Mutating a minibinder against an Hsp20/alpha crystallin family protein

The target is an Hsp20/alpha crystallin family protein from Peribacillus tepidiphilus: MDKSTSNKKGDSLTFEQWMEKFFLDPFTSYLDESEFRIDVYETTEEYIVEALLQEYLPKQLEVEVNHDVLTIKMEAEEIGKTFRKKRNIRFPFYIYNHSINAFYDHGILEVKIKKTKNTHTNQKKQIQVKSIK

The starting minibinder is: GISEEYLQEVMSAASAVIQKEIDQTLAEVAENKLENLQKVIYDRRRIIRLLQTMEAFFVRYDVDKSIADRFFGQFDVEEVLRKADEFIAEMEAQ

Modelled complex:
């Protein structure tokens, strides 16, 4: 099996364990209620993380990558008071050296991580969020 | 590779999730309410993402094409996507 394990910093999750977490793990549902809903998908070309943010009407969105962790932060305002919510998604391999794009559309933030590696060397970086309508 | 038991476990769990999303989308469309627009847009997208995820899983582990074809064949995907698209178009025109 040809896996992208060469990018892995350590043996915390196999791909099979990550897939099981995606389909079977109720822990994600617990965090969906306390912060905001996250869905994670894998296509043949990409890993996709979707954040369901329409109920908050966020004023700011931040997407950060640190080695194998994708962090999504949102800031919103309710009756003049600022509040913040955050989710962390740990991949079973390093993602900092993959092409990553983020799009916000119809209240959904989509972060797409190409499976092919690029030449980026920064292990911690911010991803610009692009609005599509 | 993966074991036959794990393959069946993943397929069974994915089938339940995908069918639940299809049923939920059809129910939301049938209510025929503008307030369902964002939910239908999201749920339609999620059906596609779940199917794409299973395709990637089958490709990664070189799962036999007949098994993959049978898995995808259990869902009436064309119908739910068509109904969702018709609903979205109708609601966005209002």
């Amino acid at each position: 099996m040809d896996k992208s394990t060469s990018n892995k910093k350590g043996d915390s999750l196999t791909f099979e364990q990550w897939m099981e977490k995606f389909f079977l793990d109720p822990f994600t549902s617990y965090l969906d209620e306390s912060e905001f809903r996250i869905d994670v998908y894998e296509t043949t070309e990409e890993y996709i993380v979707e954040a369901l943010l329409q109920e908050y009407l966020p004023k700011q969105l931040e997407v950060e990558v640190n080695h194998d962790v994708l962090t999504i932060k949102m800031e919103a305002e309710e009756i003049g008071k600022t509040f913040r919510k955050k989710r962390n998604i740990r991949f079973p391999f390093y993602i900092y050296n993959h092409s990553i794009n983020a799009f916000y559309d119809h209240g959904i933030l989509e972060v797409k991580i190409k499976k092919t590696k690029n030449t980026h060397t920064n292990q911690k970086k911010q991803i610009q969020v692009k609005s599509i309508k | 590779g993966i074991s036959e038991e794990y393959l069946q476990e993943v397929m069974s769990a994915a089938s339940a999730v995908i069918q639940k999303e299809i049923d939920q989308t059809l129910a939301e469309v049938a209510e025929n309410k503008l307030e369902n627009l964002q939910k239908v847009i999201y749920d339609r997208r999620r059906i596609i993402r779940l199917l794409q995820t299973m395709e990637a899983f089958f490709v990664r582990y070189d799962v036999d094409k007949s098994i993959a074809d049978r898995f995808f064949g259990q869902f009436d995907v064309e119908e739910v996507l068509r109904k969702a698209d018709e609903f979205i178009a109708e609601m966005e025109a209002q």

Every structure and binding effect described here is computed rather than measured.

Would you expect the binder mutations Ile2→Glu, Glu9→Asp and Glu21→Tyr to loosen its hold on the target? Yes, the predicted hold loosens. None of the original residues makes steady contact. Tyr21 adds a hydrogen bond to target Arg37, and binder Gln38 engages target Gln54 and His106. But binder Tyr42 loses its hydrogen bonds to target Arg37 and Asp39, and binder Arg45 loses its salt bridge to target Asp105. The trade appears unfavorable, so the starting design stays the baseline.

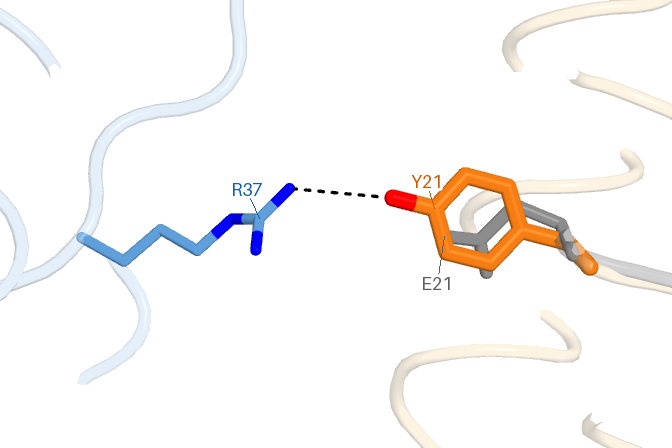
Glu21→Tyr beside target Arg37, with the old side chain gray, the new one orange and target residues blue. In every panel, a dashed line is a polar contact in that particular model; the discussion ignores those that don't recur across predictions.

Are Arg60→Leu and Tyr61→Phe, on the binder's second helix, tolerated without loss of affinity? No, predicted affinity drops sharply, and the variant has no reliable placement on the target. In the baseline, Arg60 forms a salt bridge with target Glu42, while Tyr61 only grazes target Glu16. Losing that charge pair is a plausible cause.

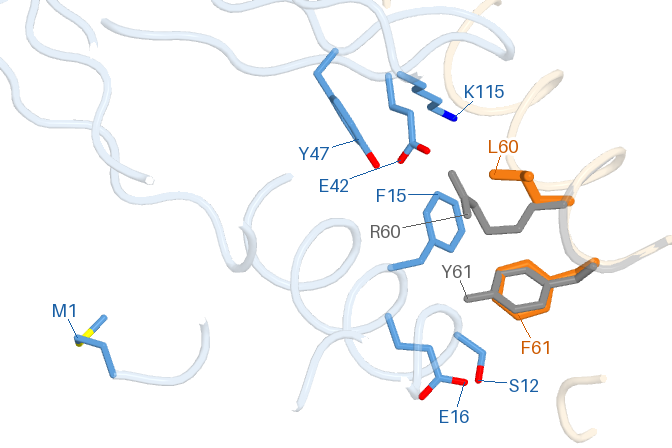
Arg60→Leu and Tyr61→Phe near target Glu16, Glu42 and Lys115.

Do Arg45→Lys and Arg46→Gln weaken binding? Yes, greatly in the prediction, which yields no convincing complex. Binder Arg45 had rested against target Glu50 and Ile108 while pairing with Asp105, and binder Arg46 had packed and hydrogen-bonded with target Tyr41. Lysine keeps the charge but lacks arginine's flat, branched tip, though either mutation could be responsible.

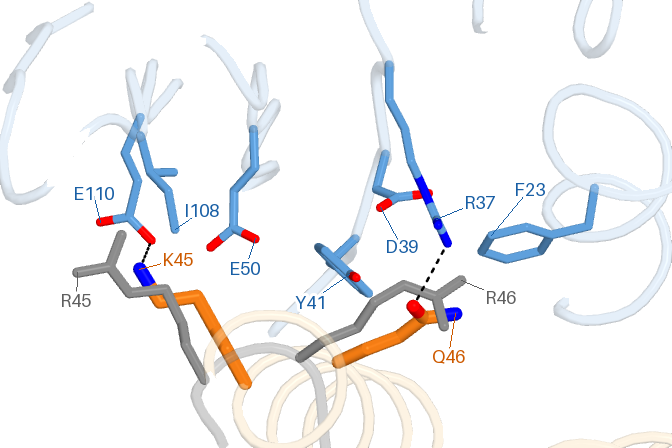
Arg45→Lys and Arg46→Gln near target Tyr41, Glu50 and Ile108.

What happens to affinity when Arg46→Gln is paired with Gln38→Glu instead? Computed affinity falls steeply, again without a dependable binding position. Binder Gln38 had only brushed target His106. Both Gln46 variants fare badly, suggesting that the shorter, neutral side chain cannot replace arginine against target Tyr41.

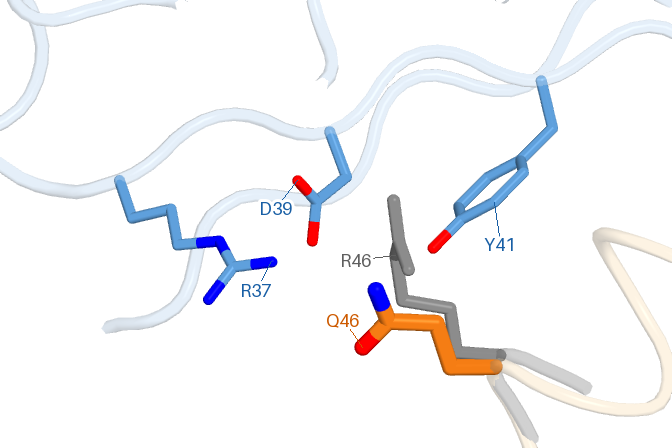
Arg46→Gln beside target Arg37, Asp39 and Tyr41.

Does the binder bind better with Arg60→Leu and Tyr61→Met? No, it is predicted to bind worse. Leu60 hardly reaches target Glu42, and Met61 has no steady partner. The binder shifts, bringing its Thr53 and Phe57 against target Trp18, while its Tyr42 leaves target Ile108 and its Arg45 loses target Asp105. Arg60's salt bridge may help hold the helix in position.

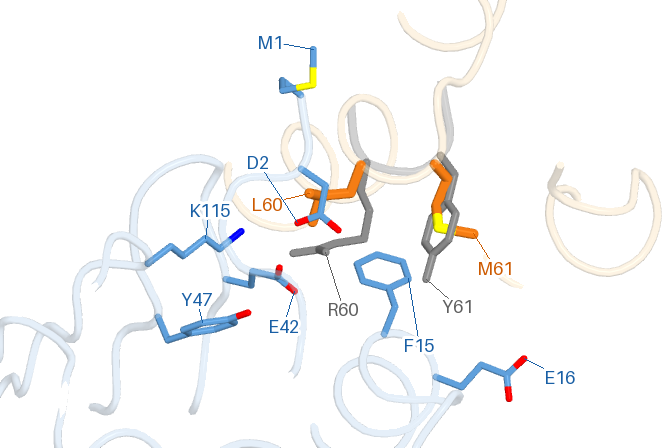
Arg60→Leu and Tyr61→Met near target Glu16, Glu42 and Lys115.

Would you expect Tyr6→Arg and Gln38→Leu to loosen the hold? No, the modelled hold tightens, and this variant becomes the baseline. On the binder's first helix, Tyr6 had scarcely met target Glu20, whereas the long, positive Arg6 forms a salt bridge with it. On the second helix, Leu38 turns a glancing contact with target His106 into packing against it. Either or both could supply the gain.

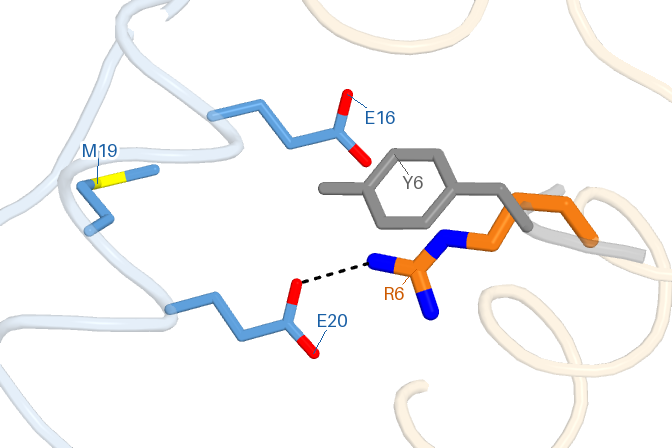
Tyr6→Arg near target Glu16, Met19 and Glu20.

Are Leu50→Met, Gln52→Ile and Glu92→Gln tolerated? No, the prediction is a loss of affinity, with the binder sitting differently. Binder Leu50 had packed against target Tyr41, but Met50 only skims target Phe23, Leu24 and Ser29. Ile52 gives up Gln52's contact with target Thr43, and Gln92, on the fourth helix, loses a faint one with target His106. With the whole binder displaced, blame is hard to assign.

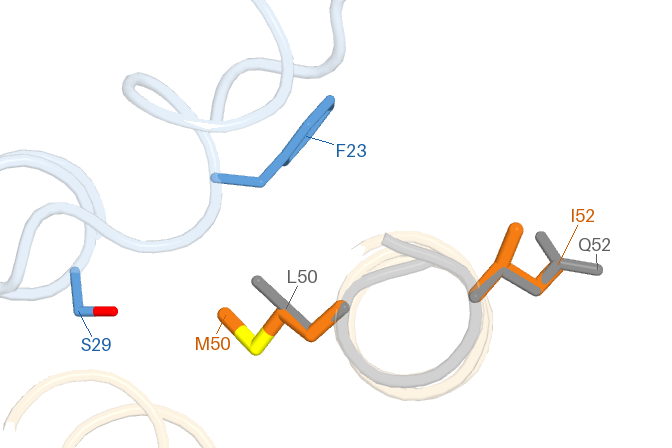
Leu50→Met and Gln52→Ile near target Phe23 and Ser29, with the old binder overlaid on the new pose.

Do Ala13→Gln and Asp43→Lys weaken binding? No, they are predicted to strengthen it, and both are carried forward. Binder Ala13 had no steady contact, but the longer Gln13 reaches target Leu24. Position 43 has no lasting partner before or after, although a more positive binder might suit this acidic surface. Binder Leu38 also gains a backbone hydrogen bond to target Gln54.

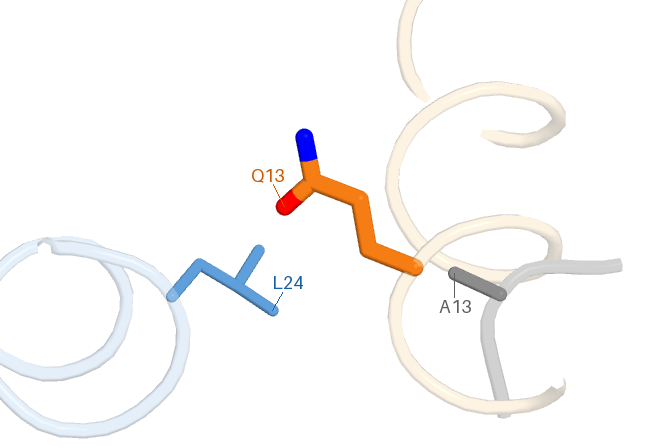
Ala13→Gln beside target Leu24.

What happens to affinity with Arg6→Tyr and Arg46→His? Predicted affinity falls. Binder Tyr6 packs against target Glu16 but forfeits the salt bridge to Glu20. Binder His46 keeps both interactions with target Tyr41, yet lacks the salt bridge that Arg46 now makes to target Asp39. Elsewhere, binder Glu9 meets target Leu24, and binder Tyr61 loses a hydrogen bond to target Glu16. The missing charge pairs probably outweigh the added packing.

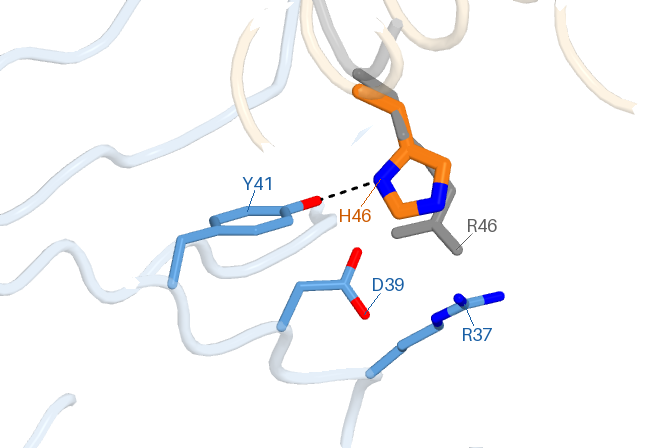
Arg46→His beside target Arg37, Asp39 and Tyr41.

Does the binder bind better with Arg46→Tyr and Gln52→Lys? No, the modelled binding is far worse, and no trustworthy arrangement emerges. Tyrosine cannot reproduce binder Arg46's salt bridge to target Asp39, and lysine puts a charge where binder Gln52 lay against target Thr43. Either could be disruptive.

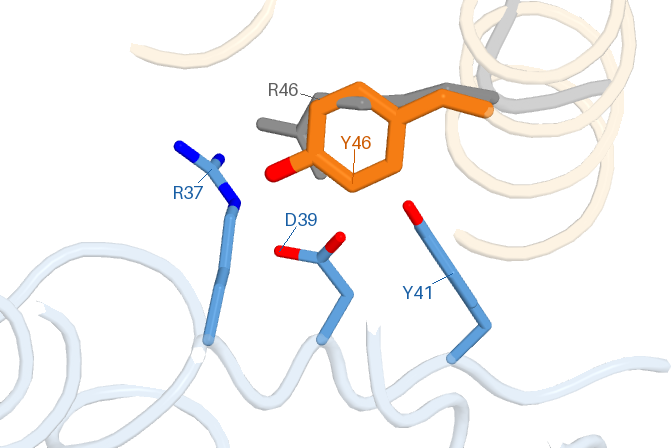
Arg46→Tyr near target Arg37, Asp39 and Tyr41, with the variant overlaid on the earlier design's pose.

Would you expect Arg6→Glu and Gln13→Tyr to loosen the hold? Yes, it loosens in the prediction. Neither new residue makes steady contact, so the binder's first helix loses its links to target Glu20 and Leu24. Glu6 would also face like charges, and tyrosine's bulk does not preserve Gln13's packing.

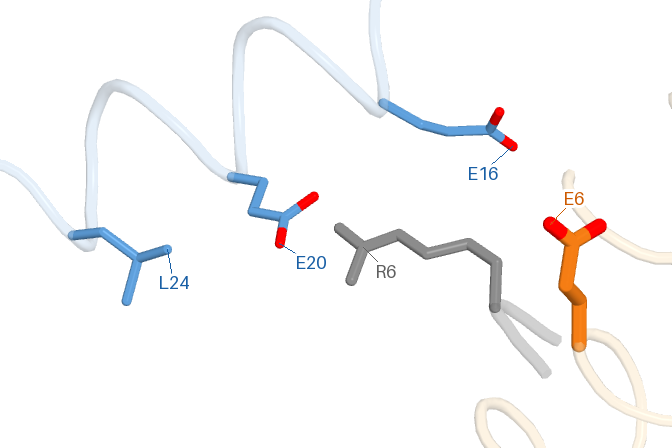
Arg6→Glu near target Glu16, Glu20 and Leu24.

Are Arg45→Ile and Ala56→Met tolerated? No, much of the predicted affinity is lost, along with any well-defined complex. Isoleucine cannot form binder Arg45's salt bridge to target Asp105. Binder Ala56 nestles against target Glu42, Thr43 and Thr44, where methionine may be too large.

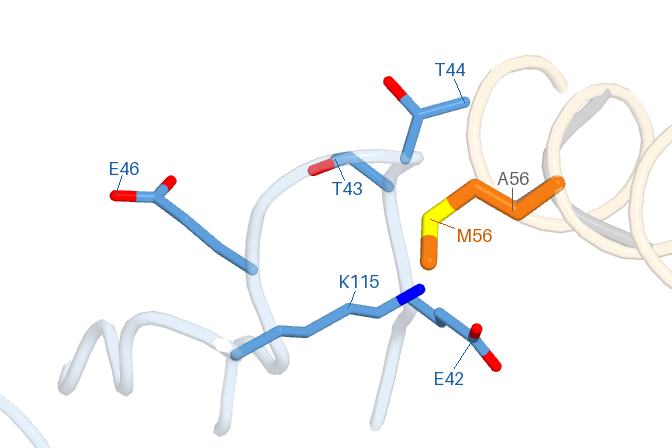
Ala56→Met near target Glu42, Thr43 and Thr44, with the variant overlaid on the earlier design's pose.

Do Leu38→Arg and Arg45→Tyr weaken binding? Yes, computed binding is much weaker, and the binder's placement becomes uncertain. Arginine brings a charge to where binder Leu38 packed against target Gln54. Meanwhile, Tyr45 removes a positive charge beside target Glu50 and Asp105, which a ring is unlikely to make up for.

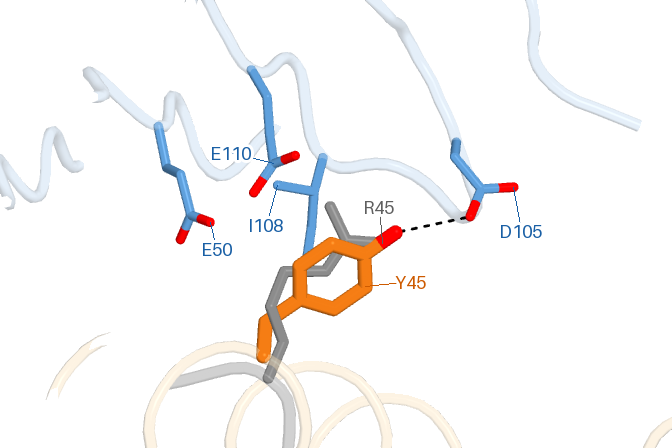
Arg45→Tyr near target Glu50, Asp105, Ile108 and Glu110.

What happens to affinity with Arg45→Phe and Ala56→Gly? It is predicted to plunge, with no credible docking position. Phenylalanine offers no charge to target Asp105. Glycine removes the methyl group that rested against target Glu42, Thr43 and Thr44, and tends to destabilize helices. Every replacement of binder Arg45 so far has fared badly, though never as a lone mutation.

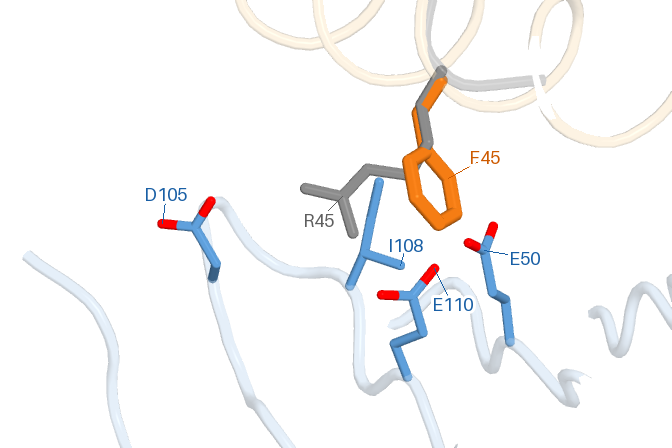
Arg45→Phe near target Glu50, Asp105 and Ile108, with the variant overlaid on the earlier design's pose.

Does the binder bind better with Gln24→Glu, Glu28→Leu and Leu34→Lys? Yes, predicted binding improves, making this the new baseline. Positions 24 and 28 lie on the binder's first helix and position 34 on its second. None touches the target steadily before or after, so the contacts do not explain the gain.

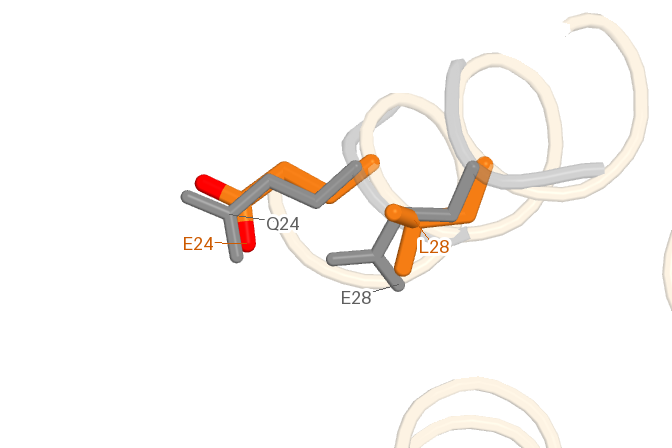
Gln24→Glu and Glu28→Leu, with no target residue close enough to draw.

Would you expect Val10→Lys, Leu38→Tyr and Arg46→Phe to loosen the hold? Yes, the predicted hold loosens greatly. Binder Lys10 gains a salt bridge to target Glu16, which Val10 only grazed, but binder Arg6 loses its bridge to target Glu20. Tyr38 keeps target His106 and lets go of Gln54. Phe46 packs against target Tyr41 without arginine's hydrogen bond or its bridge to target Asp39. Binder Leu50 also leaves target Tyr41, and binder Thr53 loses its backbone-to-backbone bond with target Glu42. One new charge pair apparently cannot cover these losses.

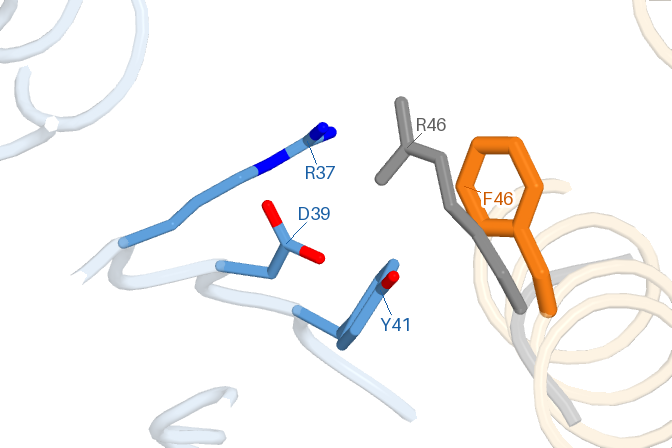
Arg46→Phe beside target Arg37, Asp39 and Tyr41.

Are Gln52→His and Thr53→Arg tolerated? No, computed affinity falls a long way, and the variant finds no clear binding position. Binder Gln52 had packed against target Thr43, while binder Thr53 hydrogen-bonded to the backbone of target Glu42. Such bonds need a close approach, which the larger side chains may obstruct.

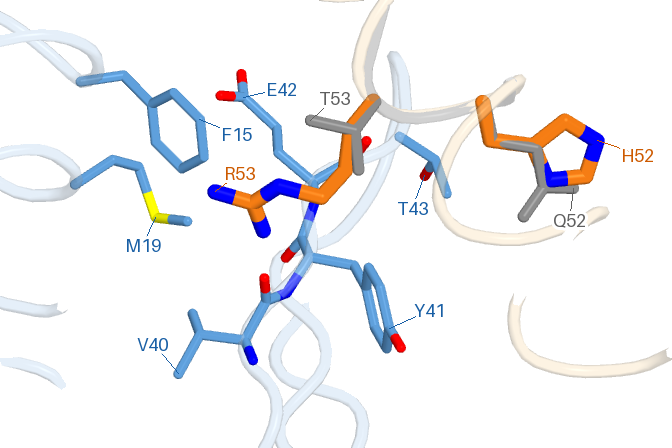
Gln52→His and Thr53→Arg near target Tyr41, Glu42 and Thr43, with the variant overlaid on the earlier design's pose.

The best design combines Tyr6→Arg, Ala13→Gln, Gln24→Glu, Glu28→Leu, Leu34→Lys, Gln38→Leu and Asp43→Lys. It has a confidently modelled interface and is predicted to bind far better than the start. Its sequence is: GISEERLQEVMSQASAVIQKEIDETLALVAENKKENLLKVIYKRRRIIRLLQTMEAFFVRYDVDKSIADRFFGQFDVEEVLRKADEFIAEMEAQ

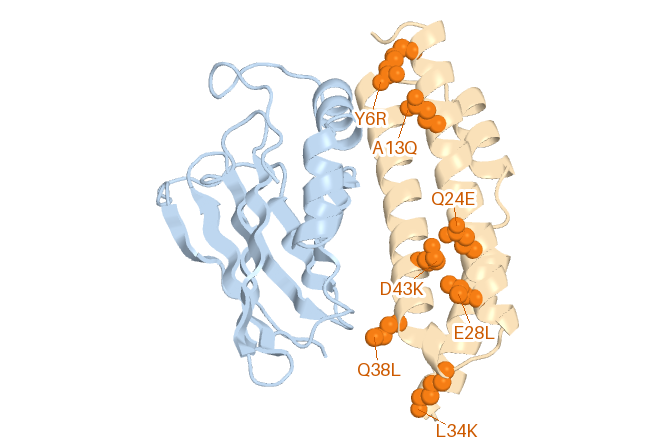
The final complex, with the target pale blue, the binder pale orange and side chains that differ from the start as orange spheres.

The predictions favor a binder whose second helix presents arginines to the target's acidic strands. Binder Arg45 pairs with target Asp105, Arg46 with Asp39, Arg49 with Glu50 and Glu110, and Arg60 with Glu42. On the first helix, Arg6 extends the pattern to target Glu16 and Glu20.

Uncharged side chains complete the fit. Binder Leu38 and Ile41 pack against target His106, and binder Leu50 against target Tyr41. Binder Tyr42 packs against target Leu52 and Ile108 while hydrogen-bonding to Arg37 and Asp39. Along target residues 42 to 44, the predictions favor keeping the binder's Gln52 and its compact Thr53 and Ala56.

Since mutations were always made in groups, lessons about single positions remain inferences. Still, the predictions argue against replacing the interface arginines, even with aromatic rings, putting an acid at binder position 6, crowding positions 53 and 56, or gaining a peripheral contact at the expense of the central ones.